# Fitting a helical minibinder to a SUKH-4 immunity protein

The surface this binder covers spans helices, strands and loops of a SUKH-4 immunity protein from Asanoa, and it mixes exposed hydrophobic side chains with acidic and basic ones. The target sequence may represent just one domain of the protein.

Target: MPTVDPEPFLARGFTLVESTFDERAMGSSRTVLTDGVIDVHLFNDRGERGVVAGVHGDTAYVIDVWARALGLDPAGSPGAIDEQVAWTLDHLSDLHAASERDPALGERLRDLNWEGVKQALDLAPDADHRDPRTWKRQP

Starting binder, 79 residues long: QEFELDEEALEVFMFLIQRFKDQKGVLKKNPTLMYRFKQALSNFIREQAKESGVPDEEADEMIRELEEFMDELFEELNR

Structure prediction before any mutation:
């Protein structure tokens, strides 16, 4: 299986910030790129591959969280890494605009990310990401 | 003053570890789940550090240690 190729982002003016390779985890990798407005993390872990993005210098989220936050078409499934890369590049101007103009973006990304966690782990519906004592379902 | 996360954080992490064990295959059905979960924990740790007056560099170190622990746990759960 090919690793996640950074060249499509490099061709769009992104620069390489960091590249790591962990032989202990069977060759898992993470590549971080930035264009000064958006940071992109391309990762390939044998159990998981994907694109994550964040406002430069801030928390990065799985690209589908961005799609939901911006009301855009789904960013593809995590198993379709080429679709996620293409989606990110096709919508880069939307990501830029939101990053520069929407002061509530960070909260919306965080909240949508948290909803995904709550659903996947069957946490309490009113679980608060800031208070782990609220995460268990009550009897 | 000491960072107040150790006992409560440990209890929550043990609850979540048990959740991952009880839901065999949950990571395969939700391939971004581990990354989403790491982000939620990082946000939590950063907010607790701000409330406790802990410097960002100490919070970053705690987050890094937690992420390494979760990566090791993930490897064990997928053996």
């Amino acid at each position: 299986m090919p690793t996640v190729d950074p060249e499509p982002f490099l061709a769009r003016g992104f620069t390489l910030v960091e590249s790591t390779f962990d032989e202990r985890a069977m060759g898992s990798s993470r590549t971080v790129l930035t264009d000064g407005v958006i940071d992109v993390h391309l990762f390939n872990d044998r159990g998981e591959r994907g694109v994550v993005a964040g406002v430069h210098g801030d928390t990065a989220y799985v690209i589908d969280v961005w799609a939901r936050a911006l009301g855009l078409d789904p960013a593809g499934s995590p198993g379709a890494i080429d679709e996620q890369v293409a989606w990110t590049l096709d919508h880069l101007s939307d990501l830029h605009a939101a990053s520069e103009r929407d002061p509530a973006l960070g909260e919306r990304l965080r909240d949508l990310n948290w909803e995904g966690v709550k659903q996947a782990l069957d946490l309490a519906p009113d679980a608060d990401h800031r208070d782990p004592r609220t995460w268990k379902r009550q009897p | 003053q000491e960072f107040e996360l150790d006992e409560e954080a440990l209890e929550v992490f043990m609850f979540l570890i048990q959740r991952f064990k009880d839901q065999k295959g949950v990571l395969k059905k939700n391939p971004t789940l581990m990354y989403r979960f790491k982000q939620a924990l990082s946000n939590f740790i950063r907010e607790q550090a701000k409330e406790s007056g802990v410097p960002d560099e100490e919070a970053d170190e705690m987050i890094r240690e937690l992420e390494e622990f979760m990566d090791e746990l993930f490897e064990e759960l997928n053996r």

The structures and effects on binding described here are a prediction model's presumably reasonable guesses, and none has been measured. Each variant is made from the best design so far, the incumbent, and compared with it. Residues belong to the binder unless marked as the target's.

## Helix 2 and its surroundings

Q: What happens with E11->D in helix 1 and L33->I in helix 2?

A: The pair is predicted to be harmless but no improvement, so the starting design stays. D11 forms a salt bridge with target K136, where E11 has no steady partner. L33 rests on target A120 and L121, while the beta-branched I33 keeps only the alanine. N30 and Q39 also lose packing, so gains and losses may cancel.

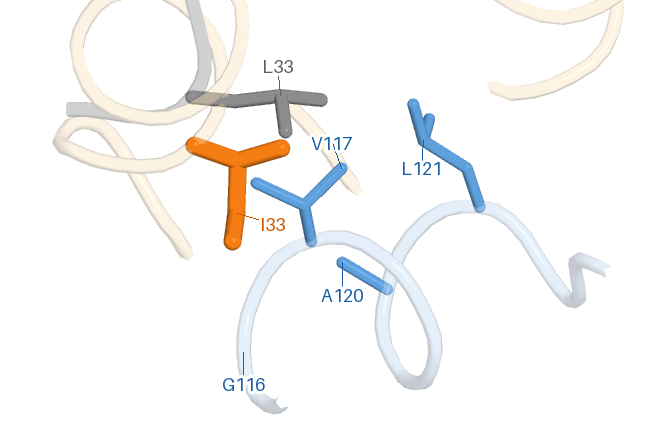
L33->I beside target A120 and L121, with the old side chain gray, the new one orange and target residues blue. These views use one predicted model apiece and draw its polar contacts as dashes; the description keeps to bonds found in a majority of the models.

Q: How do Y35->H, R36->K and E47->L, all in helix 2, fare together?

A: This variant ranks far better and becomes the incumbent. The smaller ring at position 35 trades target V52 and V62 for target F43. K36 preserves the arginine's salt bridge to target D64 and its backbone hydrogen bond to target N113. L47 gives up a salt bridge with target R110 and lies against target R130, whose long aliphatic stem can suit a leucine. Elsewhere, D6 pairs with target R133 and F37 reaches target L121. The helix may be better seated, but no single substitution can take the credit.

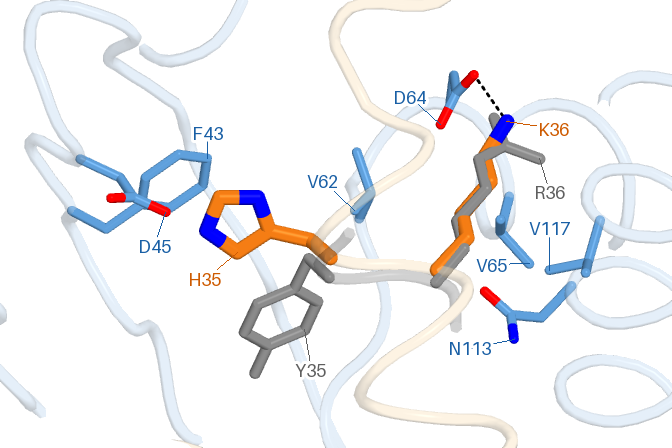
R36->K and Y35->H among target F43, V62, D64 and N113.

Q: What does M34->R do in the same helix?

A: It brings a large predicted loss. M34 only grazes target D45, and although arginine might seem a natural partner for that acid, the variant cannot be placed on the target with confidence. Repulsion from nearby target R46 or disturbed packing within the binder could be responsible.

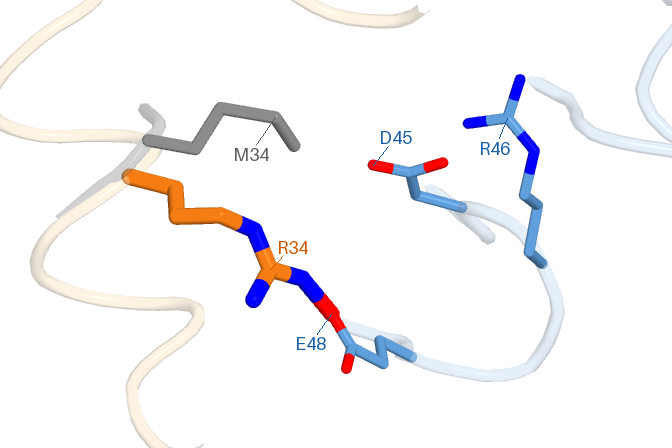
M34->R near target D45, R46 and E48.

## The loop and the flanking helices

Q: What is the effect of Q23->K, in the loop after helix 1?

A: It scores below the incumbent. Q23 lightly brushes target A120, whereas K23 leans on target L121 without forming a salt bridge. L33 loses its own contact with that leucine, so the lysine may be displacing a better hydrophobic partner.

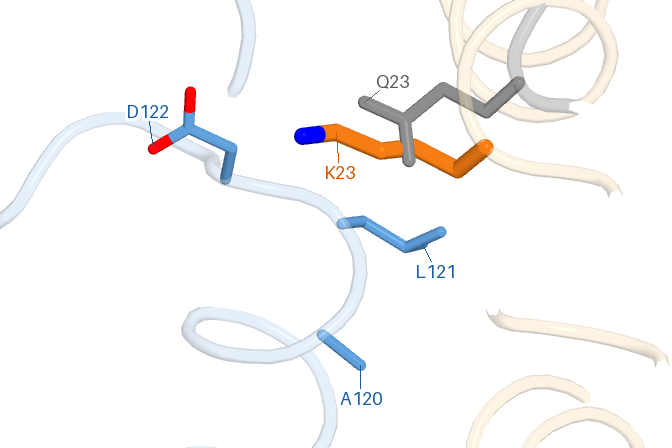
Q23->K beside target A120, L121 and D122.

Q: And lengthening an acid in helix 3, with D71->E?

A: This is predicted to weaken binding. Both acids pair with target R46 and sit near the like charge of target D45, but E71 loses the backbone hydrogen bond and packing with the arginine. The bridge from D6 to target R133 also goes. The shorter side chain seems to fit more closely.

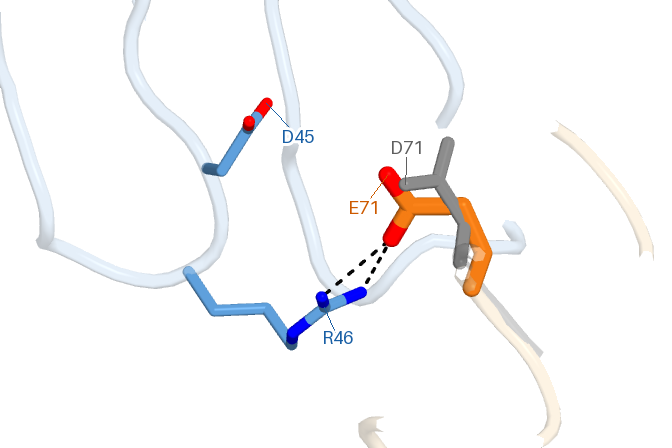
D71->E with target D45 and R46.

Q: What follows from E8->P and F20->Y in helix 1?

A: The variant ranks far worse, with no reliable binding arrangement. In the incumbent, E8 lies against target R133 and F20 against target L121. Proline may distort the helix, or tyrosine may push a hydroxyl into a nonpolar spot.

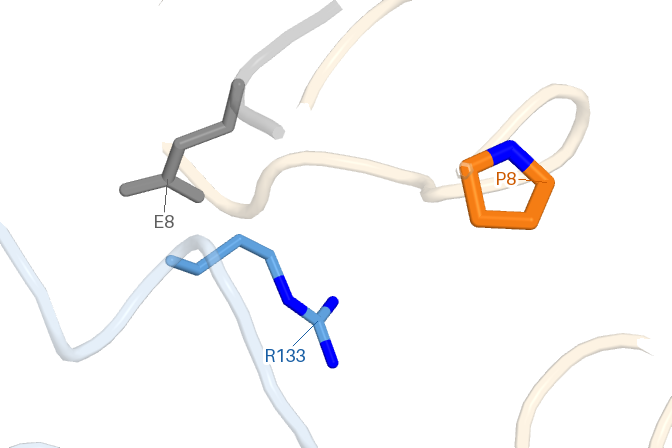
E8->P near target R133, laid onto the incumbent's pose.

## The face toward target L121 and W135

Q: How does the combination F15->V, K29->E and F44->Y compare?

A: It is a predicted gain, and all three are carried forward. In helix 2, Y44 keeps the phenylalanine's packing on target R130 and P132. V15 in helix 1 gives up contact with target K136, and loop position 29 has no steady partner before or after. F13 now settles on target P132 and W135, which may outweigh a lost salt bridge between R19 and target D122. Which substitution matters is unresolved.

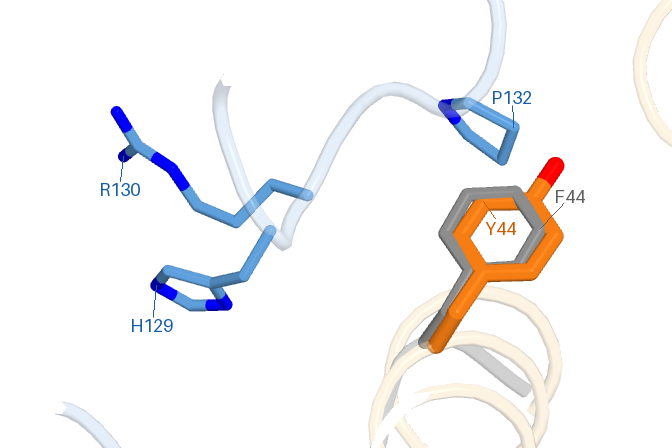
F44->Y beside target H129, R130 and P132.

Q: What about L16->F in helix 1, with L33->R and F37->D in helix 2?

A: Together they score far below the incumbent, and no convincing complex emerges. The original residues all cover nonpolar surface: L16 on target W135, L33 on target A120 and L121, and F37 on target L121. Burying charges there is probably costly, though the bulkier F16 may also contribute.

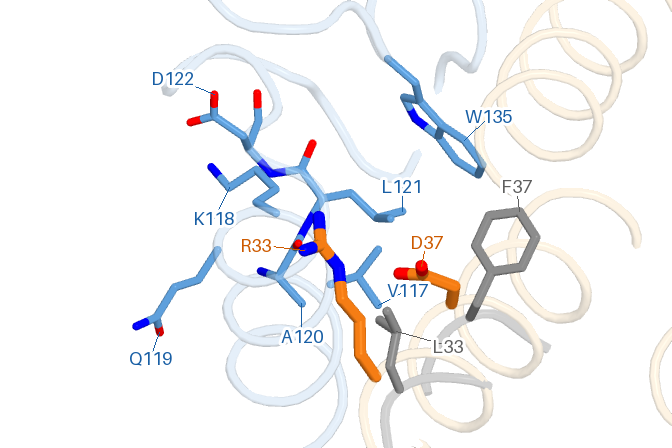
L33->R and F37->D near target A120, L121 and W135, laid onto the incumbent's pose.

Q: Does L41->I in helix 2 make a difference?

A: It is predicted to strengthen binding and joins the incumbent. Both isomers touch target W135, and the only new neighbors are the like-charged E68 and target D22. The contacts do not explain the gain, though isoleucine's shape may suit the ring or the binder's core better.

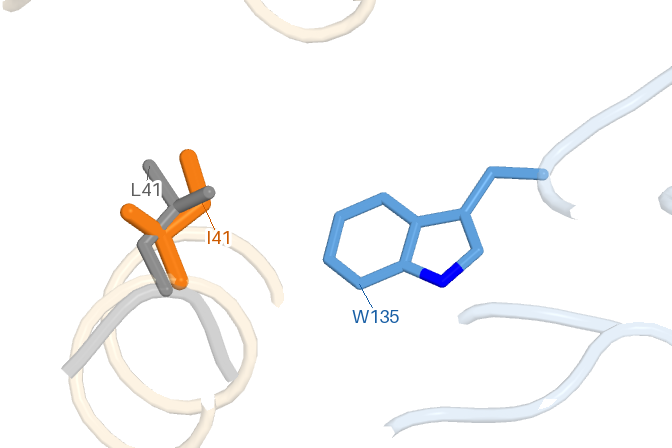
L41->I against target W135.

## The periphery of the interface

Q: What happens when the loop substitution Q23->K comes with N78->F in helix 3?

A: The pair ranks better and is kept. Q23 only skims target R137, while K23 packs against target D122 and forms a salt bridge with it. L16 gains target L123 and R19 gains target K136 and Q138, although F37 leaves target W135. Position 78 has no steady contact either way. The lysine's acidic partner may explain the contrast with its earlier loss, but the background has changed and F78 could contribute indirectly.

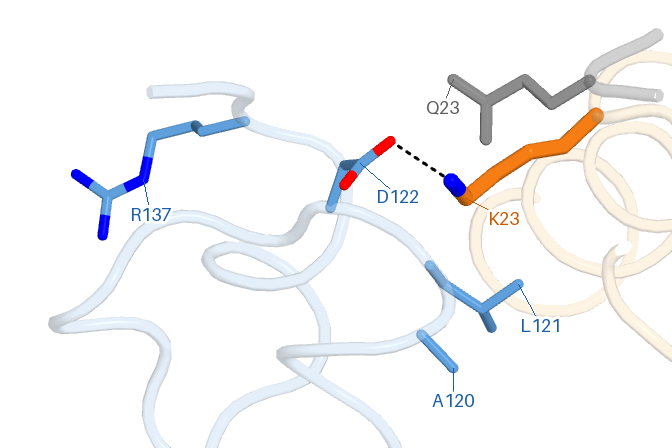
Q23->K among target L121, D122 and R137.

Q: What does reversing a charge in helix 3, E57->K, do?

A: The ranking is essentially unchanged, and the incumbent stays. Neither side chain steadily touches the target, which probably explains the tolerance, although T32 slips off target P78.

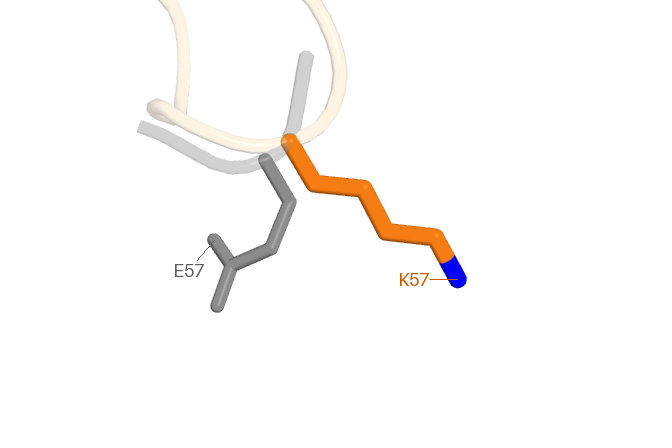
E57->K, with no target residue close enough to draw.

## Around target D64 and the neighboring loops

Q: How do P31->R in the loop and K36->V and Y44->K in helix 2 fare?

A: They are predicted to be very harmful, leaving the binder's placement uncertain. The variant removes a proline that rests on target P78, the charge that pairs with target D64, and a ring that covers target R130, P132 and W135. Any of these could account for the drop.

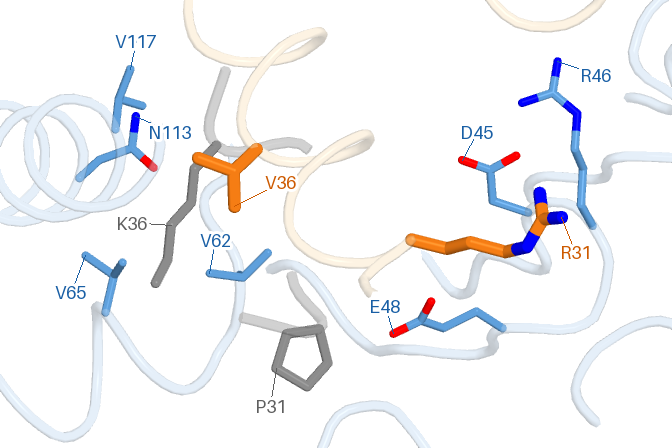
K36->V and P31->R near target E48, V62 and N113, laid onto the incumbent's pose.

Q: What comes of N30->S in the loop, with H35->I and K36->M?

A: The result is a large predicted loss. S30 leaves target A120, and I35 keeps target F43 while exchanging target V62 for target V52. M36 retains the backbone hydrogen bond to target N113 but, being neutral, cannot form the salt bridge with target D64. L16, K23 and V26 lose contacts too, so the cost may be shared.

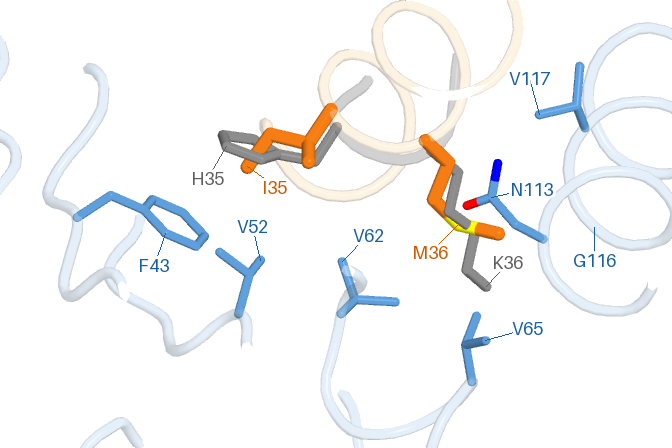
K36->M and H35->I among target F43, V52, V62 and N113.

Q: And P31->A with K36->M?

A: This variant ranks worse. Position 31 moves from target P78 to target D45 and E48, making a backbone hydrogen bond to the latter. The salt bridge to target D64 again disappears, along with packing by K23, V26 and N30. The new contacts apparently fall short of compensating.

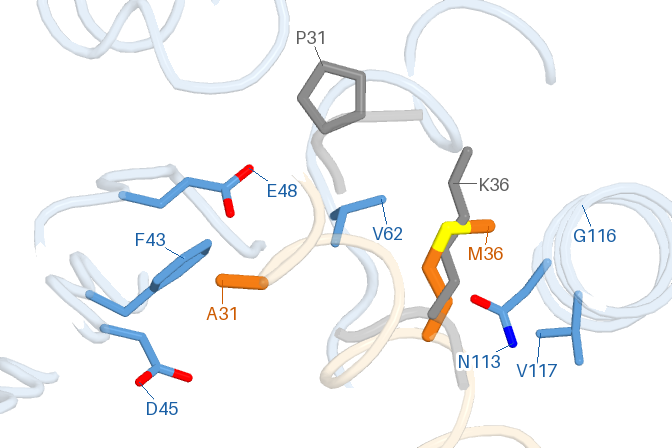
K36->M and P31->A near target D45, E48, V62 and N113.

Q: What about K36->M with E75->N in helix 3?

A: It scores far below the incumbent. E75 lies against target M26 and forms a salt bridge with target R46, whereas N75 offers only a hydrogen bond to that arginine. With M36 also uncharged, ionic links vanish at separate parts of the interface. Every variant lacking a positive charge at position 36 ranks worse, which suggests the charge matters, though none changes that position alone.

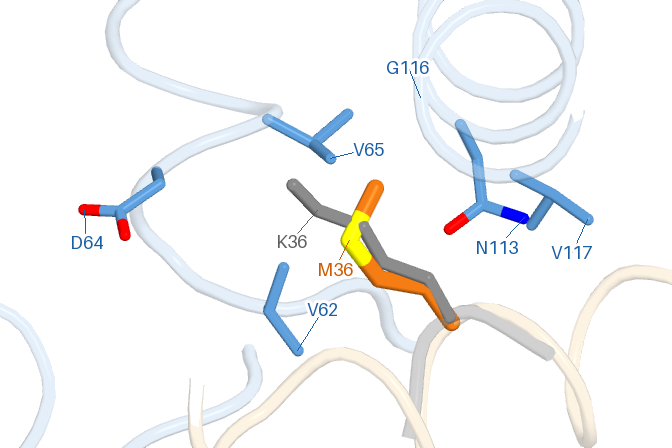
K36->M beside target V62, D64 and N113.

Q: What is the effect of R19->Y in helix 1, with Q39->D and Y44->I in helix 2?

A: Binding is predicted to weaken greatly, and the complex has no dependable geometry. In the incumbent, R19 hydrogen-bonds to the backbone of target L121 and K136, Q39 rests on target T59 and Y61, and Y44 covers the patch around target P132. Tyrosine cannot reproduce arginine's spread of hydrogen bond donors, and the other replacements have less reach, so each is a plausible cause.

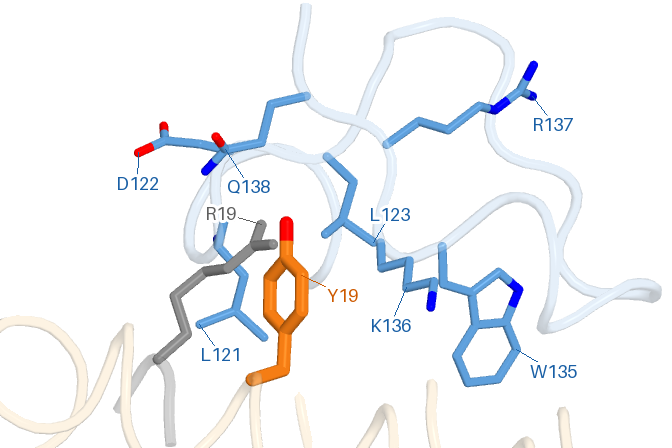
R19->Y near target L121, K136 and Q138, laid onto the incumbent's pose.

## The whole interface

The best design is the incumbent formed when Q23->K and N78->F are added. It also carries Y35->H, R36->K, E47->L, F15->V, K29->E, F44->Y and L41->I. It ranks far better than the start, and its interface is confidently predicted.

Final binder: QEFELDEEALEVFMVLIQRFKDKKGVLKENPTLMHKFKQAISNYIRLQAKESGVPDEEADEMIRELEEFMDELFEELFR

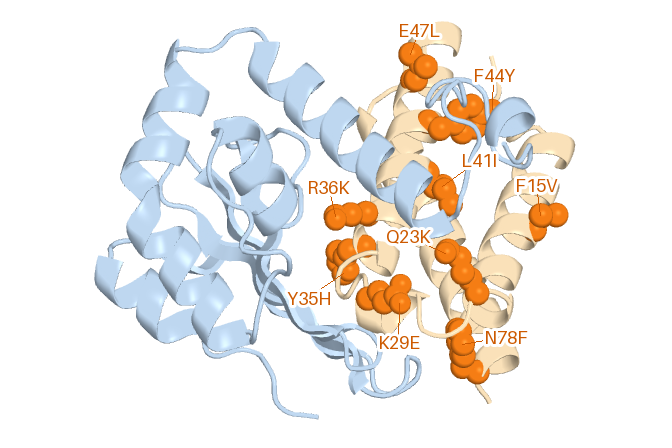
The final complex, with the target pale blue, the binder pale orange and side chains that differ from the start as orange spheres.

The predictions favor a broad hydrophobic face. V12, F13, L16, I41 and an aromatic ring at position 44 gather around target W135, while F20, L33 and F37 cover target L121. Histidine at 35 against target F43 and leucine at 47 against target R130 are favored as part of a group with K36.

Around this face, they favor matched polar partners: a positive side chain at 36 for target D64, arginine at 19 for the target backbone, and aspartate at 71 and glutamate at 75 for target R46. Lysine at 23 appears useful when it reaches target D122.

They disfavor arginine at 34 and the longer acid at 71, each tested alone. On the less direct evidence of combined substitutions, they also argue against charges at 33 and 37, a neutral residue at 36, loss of the ring at 44, and proline at position 8 of helix 1.